The starting design is a 124-residue nanobody modelled against a bacterial YCII-related domain-containing protein. All structures and outcomes here are computed, and none of these binders has been made or assayed.

Target sequence: MHFTLTYTYASDYLEKREAVRPIHLRYAWAAADRGELVLGGAVGDPPAEGLLVFDVPDAAAVEAFAEADPYVLKGVVQSWRVEPWTTVVGPTAATPVRPDAE

Starting nanobody: EVQLLESGGGEVQPGGSLRLSCAASGFIDGYPVMSWYRQAPGKQREWVSTITDRGKTYYAESVKGRFTISRDNAKNTLYLQMSSLRAEDTAVYYCAKTFMYLDESGEWRMGEYWGQGTLVTVKP

Folding the sequences together gives this model.
């Protein structure tokens, strides 16, 4: 089942993230290597948000991830929210919906 | 070196209870977040529960209301109290600990440690 984790960055995040980003990336890659995190990155130009997509059974697993993320613990992320994401199109969609043969 | 050792596994009848422990040896510095995972035969390891440094707890829906995660910071020990056990709870249970620390050069580092696991068998 897919979930989105949306990070809202603090207004001073560029200053804060310099020291924290390497350990945040290690933390996120550990989750990806376990098959939990599918894709993560910054949203916008310039970015104001982060978006992480998870494939896990429960939203609580994503909430626990956010609570332990160095970005959250060190104040790079001001707030976060988790939402279920019903994926229906794409090779990695959890519930693919295709029309009849073209 | 940090090492985690799980204990408290064993055989139990359906509806029974067990308490798992995870003792950490060595000094662990930083902001500890502790978790339990489990792996049934032939399945992927799945997340069970997490407790944060502030004592907030999270549970997989499959165990919510039946399992309780706790810790004793003075003893550096993580617990999982399991009740109303079912056959589908049969698995090797692993504890994991994630923490952050400043190294000698002033750079933040992150450690992640896993125990070797303790087997829980719930009889059919």
């Amino acid at each position: 089942m897919h979930f989105t984790l949306t990070y809202t960055y603090a207004s001073d995040y560029l200053e804060k993230r310099e020291a924290v980003r390497p350990i945040h990336l290690r933390y996120a890659w550990a989750a990806a290597d376990r098959g939990e995190l599918v894709l993560g990155g910054a949203v916008g130009d310039p970015p104001a948000e982060g978006l992480l997509v998870f494939d896990v059974p429960d939203a609580a697993a994503v909430e626990a991830f956010a609570e332990a993320d160095p970005y959250v613990l060190k104040g790079v992320v001001q707030s976060w929210r988790v939402e279920p994401w019903t994926t229906v199109v794409g090779p990695t969609a959890a519930t693919p919906v295709r029309p009849d043969a073209e | 070196e940090v090492q985690l050792l799980e204990s408290g596994g064993g055989e139990v009848q359906p509806g029974g209870s067990l308490r798992l422990s995870c003792a950490a040896s060595g000094f662990i510095d930083g902001y500890p977040v502790m978790s339990w995972y489990r792996q049934a035969p032939g399945k992927q390891r799945e997340w069970v529960s997490t407790i944060t440094d502030r004592g907030k707890t999270y549970y997989a829906e499959s165990v919510k209301g039946r399992f309780t995660i706790s810790r004793d910071n003075a003893k550096n020990t993580l617990y999982l109290q399991m009740s109303s056990l079912r056959a589908e709870d049969t698995a090797v249970y692993y504890c994991a600990k994630t923490f952050m620390y400043l190294d000698e050069s002033g750079e933040w580092r992150m450690g992640e440690y896993w125990g070797q696991g303790t087997l829980v068998t719930v009889k059919p």

Numbering runs sequentially along each chain, not by an antibody scheme. The nanobody sits across two helical stretches of the target. Its CDR3 residues Met100, Trp108 and Met110 gather around target Ile23, while its Glu112 and Trp114 meet target Arg34. On the other stretch, binder Val33, Trp47, Thr50 and Tyr58 cover an alanine-rich surface from target Ala60 to Ala68, and binder Lys56 forms a salt bridge with target Glu67.

The first mutant, W108L, is predicted to be neutral. Leucine rests against target Ile23 and Lys74 as the tryptophan does, suggesting that a smaller hydrophobic side chain can serve at this CDR3 position. The starting design remains the incumbent, the best so far and the base for the next mutant.

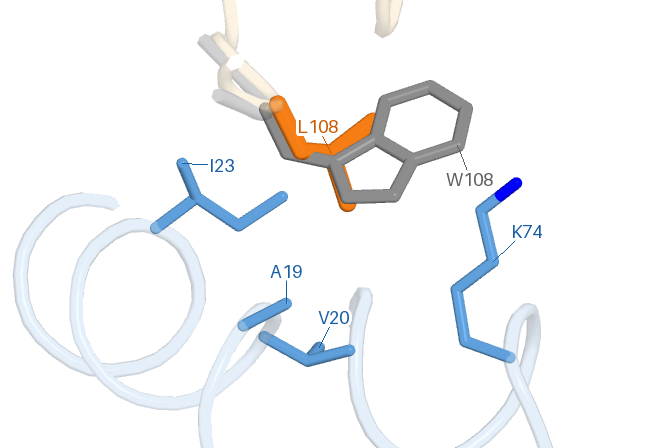
W108L beside target Ala19, Val20, Ile23 and Lys74, with the old side chain gray, the new one orange and target residues blue. Throughout, dashed lines are the polar contacts of just the one model drawn; some don't hold up in repeat predictions, and the text doesn't count them.

T52H/T98H/M100Y/M110Y is predicted to be deleterious. In the incumbent, the two threonines only graze the target, but Met100 lies against target Ile23, Pro70 and Leu73, and Met110 against target Ile23, Arg26 and Tyr27. Rigid, hydroxyl-tipped rings may fit there less well than flexible methionines, though the mutant has no reliable pose and no swap can be singled out.

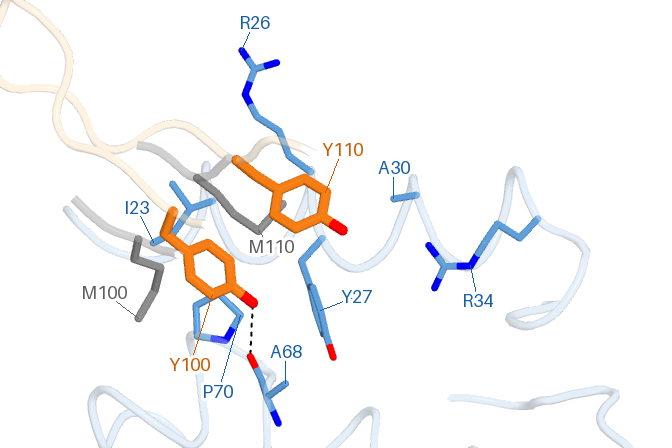
M100Y and M110Y near target Ile23, Arg26, Tyr27 and Pro70.

For T52N/Y58R/W108Q/R109L, the predicted effect is strongly deleterious. Two aromatics give way to polar side chains: binder Tyr58, which covers target Glu63, Ala64 and Glu67, and binder Trp108. Losing their packing could outweigh any relief from removing binder Arg109, a positive charge close to target Arg26, but the mutant's placement is too uncertain to tell.

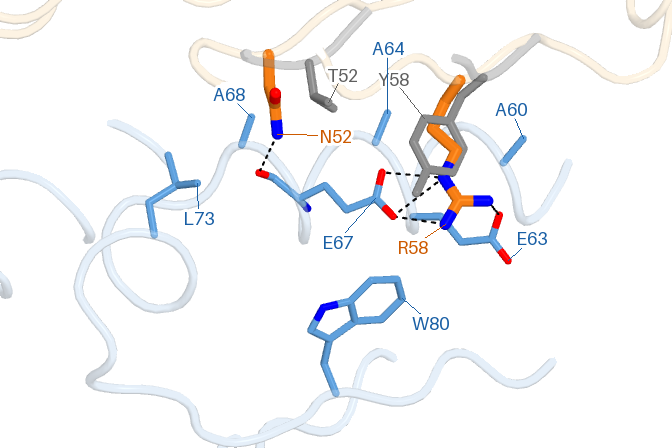
Y58R and T52N near target Glu63, Ala64, Glu67 and Ala68.

Y59V, in CDR2, comes out neutral in the prediction. Either side chain only brushes target Ala60, so there is probably little to lose. Binder Thr98 picks up a contact with target Tyr27 to no evident advantage, and the swap is not kept.

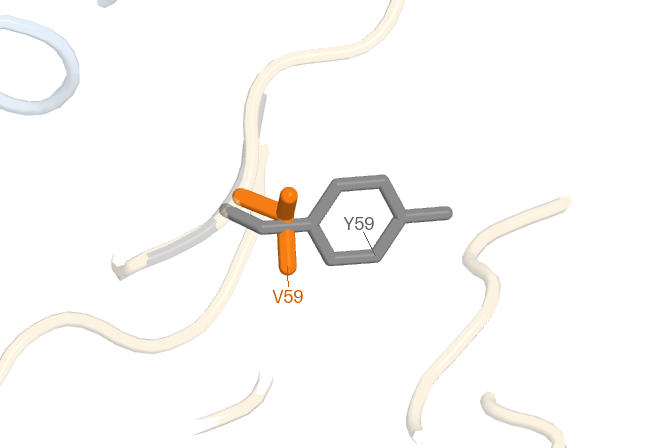
Y59V, with no target residue near enough to draw.

Y58F, one position back, is predicted to be beneficial. The ring still lies over target Glu63, Ala64 and Glu67, while the hydrogen bond to Glu67 goes with the hydroxyl. The useful part seems to be the ring, and the hydroxyl may cost more to strip of water than its bond repays. This mutant becomes the incumbent.

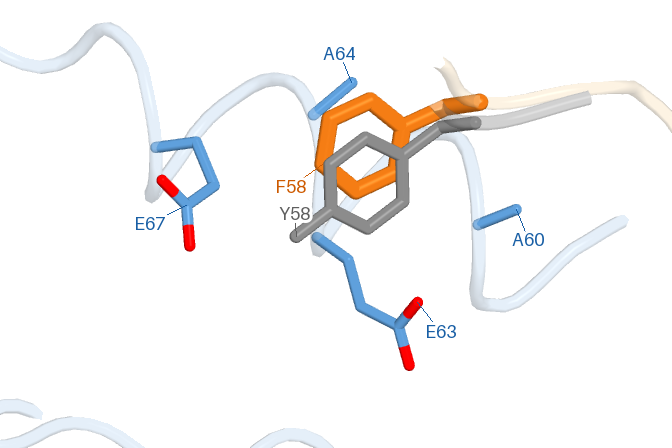
Y58F against target Ala60, Glu63, Ala64 and Glu67.

The CDR3 swap M110E is predicted to be strongly deleterious. The methionine nestles among target Ile23, Arg26 and Tyr27, whereas the mutant cannot be placed with confidence. Glutamate might seem a natural partner for that arginine, but burying a charge beside the isoleucine and tyrosine is probably too costly.

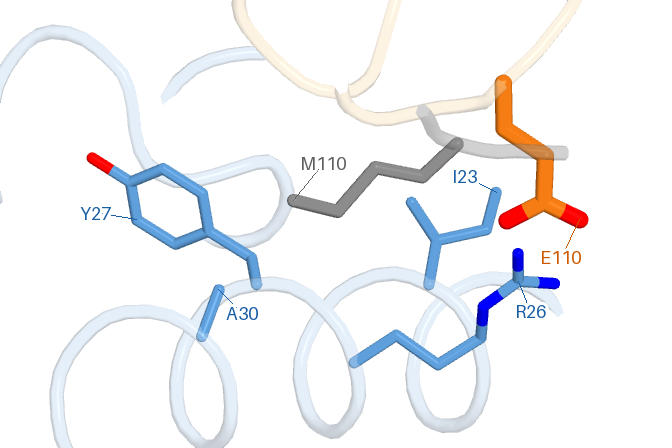
M110E among target Ile23, Arg26, Tyr27 and Ala30.

With T52L, in CDR2, the predicted effect is beneficial. Threonine hardly reaches target Glu67, while the longer leucine packs against it, plausibly using the nonpolar carbons that even a glutamate offers. Elsewhere, binder Met110 gains target Ala30 and binder Trp108 loses target Lys74. The incumbent now carries Leu52 and Phe58.

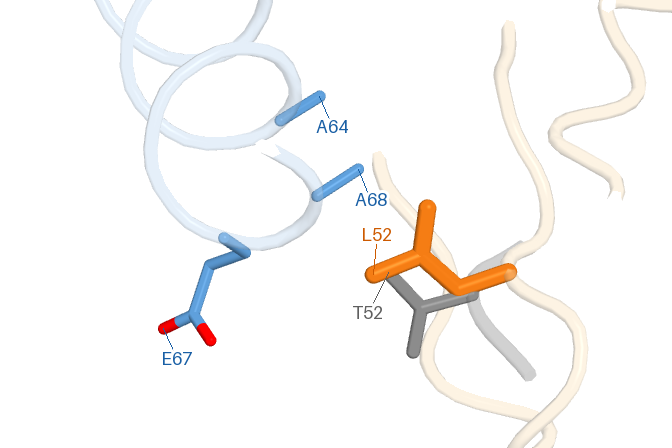
T52L beside target Ala64, Glu67 and Ala68.

L52N/M100W/M110D/E112I is predicted to be severely deleterious. It gives up the leucine on target Glu67, enlarges the side chain among target Ile23, Tyr27 and Pro70, and removes the acid that pairs with target Arg34. Binder Asp110 also recalls the charge introduced by M110E. Without a dependable pose, the blame cannot be divided.

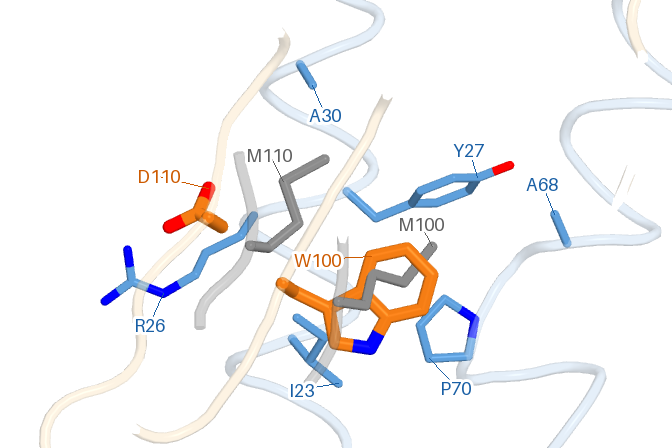
M100W and M110D laid onto the earlier design's pose, near target Ile23, Arg26, Tyr27 and Pro70.

T50W/L52R/T98Y/E112Y is also strongly deleterious by prediction. Binder Thr50 sits directly against target Ala64, where tryptophan may not find room. The mutant also replaces binder Leu52 with a charge, adds bulk at position 98 and forfeits the salt bridge to target Arg34. No trustworthy pose emerges, so crowding is only a guess.

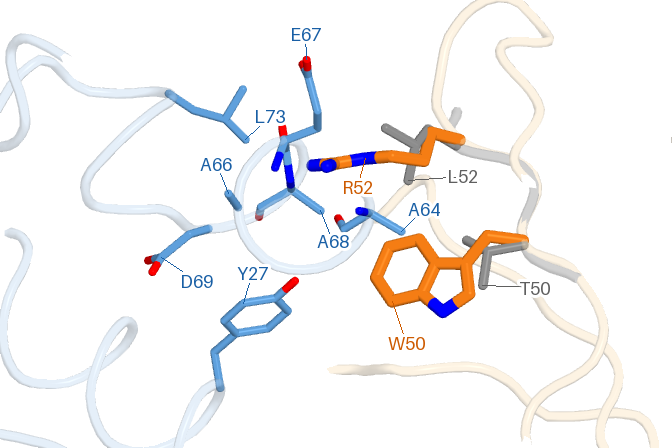
L52R and T50W laid onto the earlier design's pose, near target Tyr27, Ala64, Glu67 and Ala68.

The single swap W108E is predicted to be highly deleterious. In the incumbent, the tryptophan contacts target Ile23 and hydrogen-bonds to the backbone of target Ala19. Glutamate keeps the Ile23 contact but trades that bond for a backbone hydrogen bond with target Arg26. Binder Met100 also loses target Tyr27, and binder Met110 loses target Ala30. Since leucine is tolerated here in the starting design, the charge may be what unsettles this hydrophobic cluster.

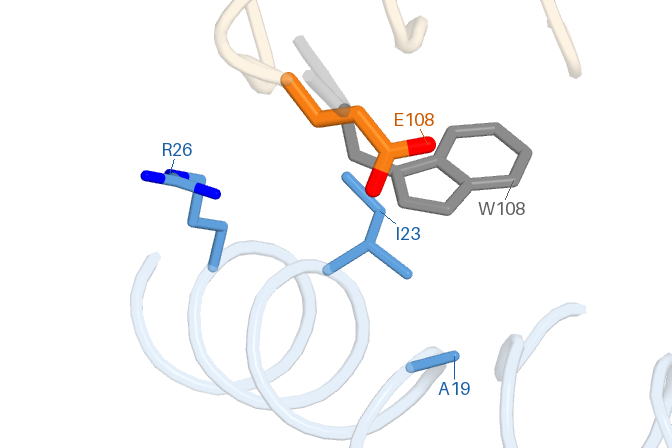
W108E beside target Ala19, Ile23 and Arg26.

For Y31R/F58R/Y59N/T98I, the prediction is strongly deleterious. Of the binder residues replaced, only Phe58 makes substantial contact, across target Glu63, Ala64 and Glu67. Arginine at 58 has now featured in two poor mutants despite those nearby acids. That makes it a suspect, though neither mutant isolates it or yields a reliable pose.

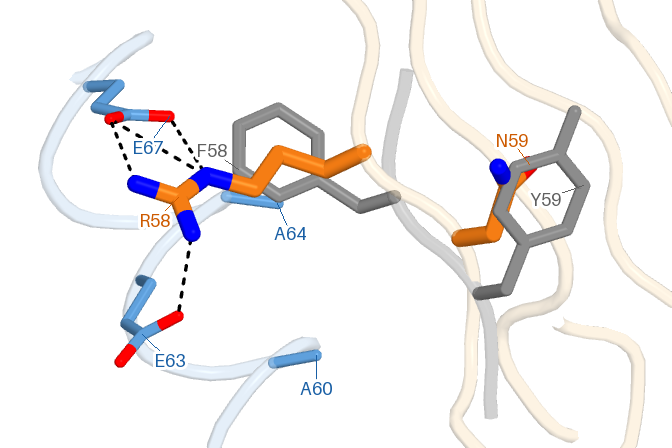
F58R and Y59N near target Ala60, Glu63, Ala64 and Glu67.

D29E/T98I/F99I/M100F is predicted to be beneficial. Binder Ile98 reaches target Tyr27, which the threonine does not steadily touch, and Phe100 takes over the methionine's contacts with target Ile23, Tyr27 and Pro70. Binder positions 29 and 99 make no lasting contact before or after. Around them, binder Trp108 gains packing with target Ala19 and Val20, and binder Val33 with target Ala68, while binder Met110 and Glu112 lose packing with target Ala30 and Arg34, respectively. A snugger hydrophobic fit of CDR3 is a plausible reason, but the credit belongs to the set, and all four swaps enter the incumbent.

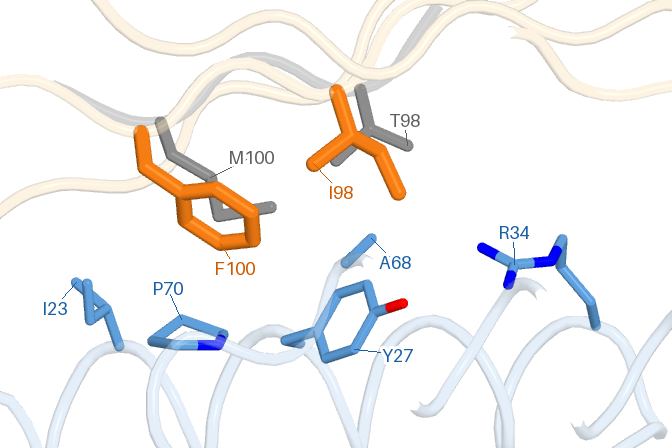
M100F and T98I among target Ile23, Tyr27, Arg34, Ala68 and Pro70.

R109K registers as neutral in the prediction. Both side chains are positive and merely skim target Ile23, so the interface changes little. The incumbent keeps its arginine.

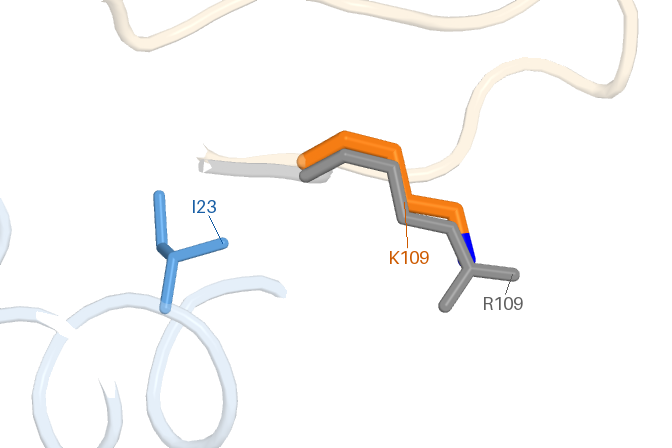
R109K beside target Ile23.

F100V is predicted to be deleterious. Valine still touches target Ile23 but falls short of Tyr27 and Pro70, and binder Trp108 slips off target Ala19 and Val20. A new hydrogen bond from binder Tyr31 to target Lys74 does not make up the difference. Hydrophobicity alone seems insufficient here without the reach to span the patch.

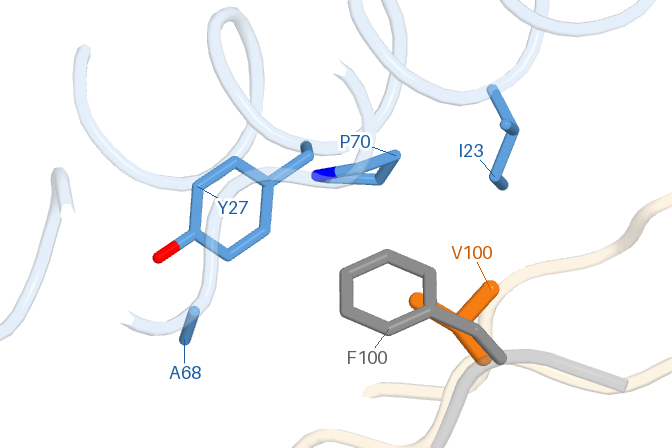
F100V among target Ile23, Tyr27, Ala68 and Pro70.

The CDR2 swap R54H is predicted to be neutral. Arginine forms a salt bridge with target Glu67, whereas histidine makes no steady contact. The bridge appears dispensable, perhaps because binder Lys56 pairs with the same glutamate. The incumbent is unchanged.

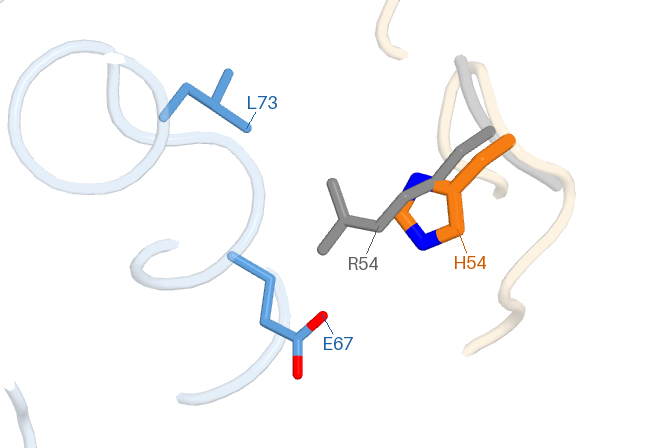
R54H near target Glu67 and Leu73.

R54K/F58I/F100M/R109T has a deleterious predicted effect. Binder Ile58 loses target Glu63, Met100 misses target Tyr27, and Lys54 does not keep the bridge to target Glu67. Binder Trp108 again leaves target Ala19 and Val20, and binder Trp47 replaces Thr50 against target Ala64. Binder Thr109 adds a hydrogen bond to target Arg26, but the loss of two rings probably matters more, although these swaps are not separated.

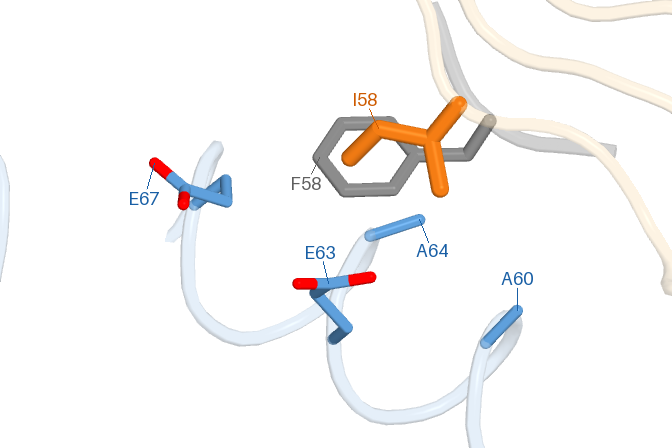
F58I against target Ala60, Glu63, Ala64 and Glu67.

The best design overall is the incumbent carrying D29E/T52L/Y58F/T98I/F99I/M100F. Together these swaps are predicted to be strongly beneficial relative to the start, and the interface is modelled with confidence.

Final nanobody: EVQLLESGGGEVQPGGSLRLSCAASGFIEGYPVMSWYRQAPGKQREWVSTILDRGKTFYAESVKGRFTISRDNAKNTLYLQMSSLRAEDTAVYYCAKIIFYLDESGEWRMGEYWGQGTLVTVKP

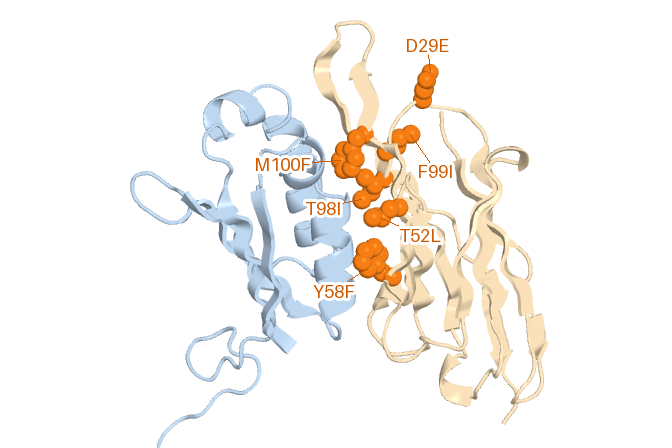
The whole final complex, with the target pale blue, the binder pale orange and side chains that differ from the start as orange spheres.

Against this target, the predictions favor a hydrophobic CDR3 spread over target Ile23, Tyr27 and Pro70. That means a side chain with reach at binder position 100, such as phenylalanine, with tryptophan or leucine at 108 and methionine at 110. Isoleucine at 98 fits this picture, though it is never tried alone. In CDR2, they favor phenylalanine at 58 and leucine at 52, giving nonpolar cover to the target helix around Ala64 and Glu67 despite its acids.

The best design also keeps binder Trp47 and Thr50 on the target's alanines, and salt bridges from binder Lys56 to target Glu67 and from binder Glu112 to target Arg34, although no single swap tests their worth. Binder positions 54, 59 and 109 tolerate the single swaps tried. The predictions argue most clearly against acids at binder 108 or 110 and a short side chain at 100, and more tentatively against giving up the ring at 58 or adding bulk at 50.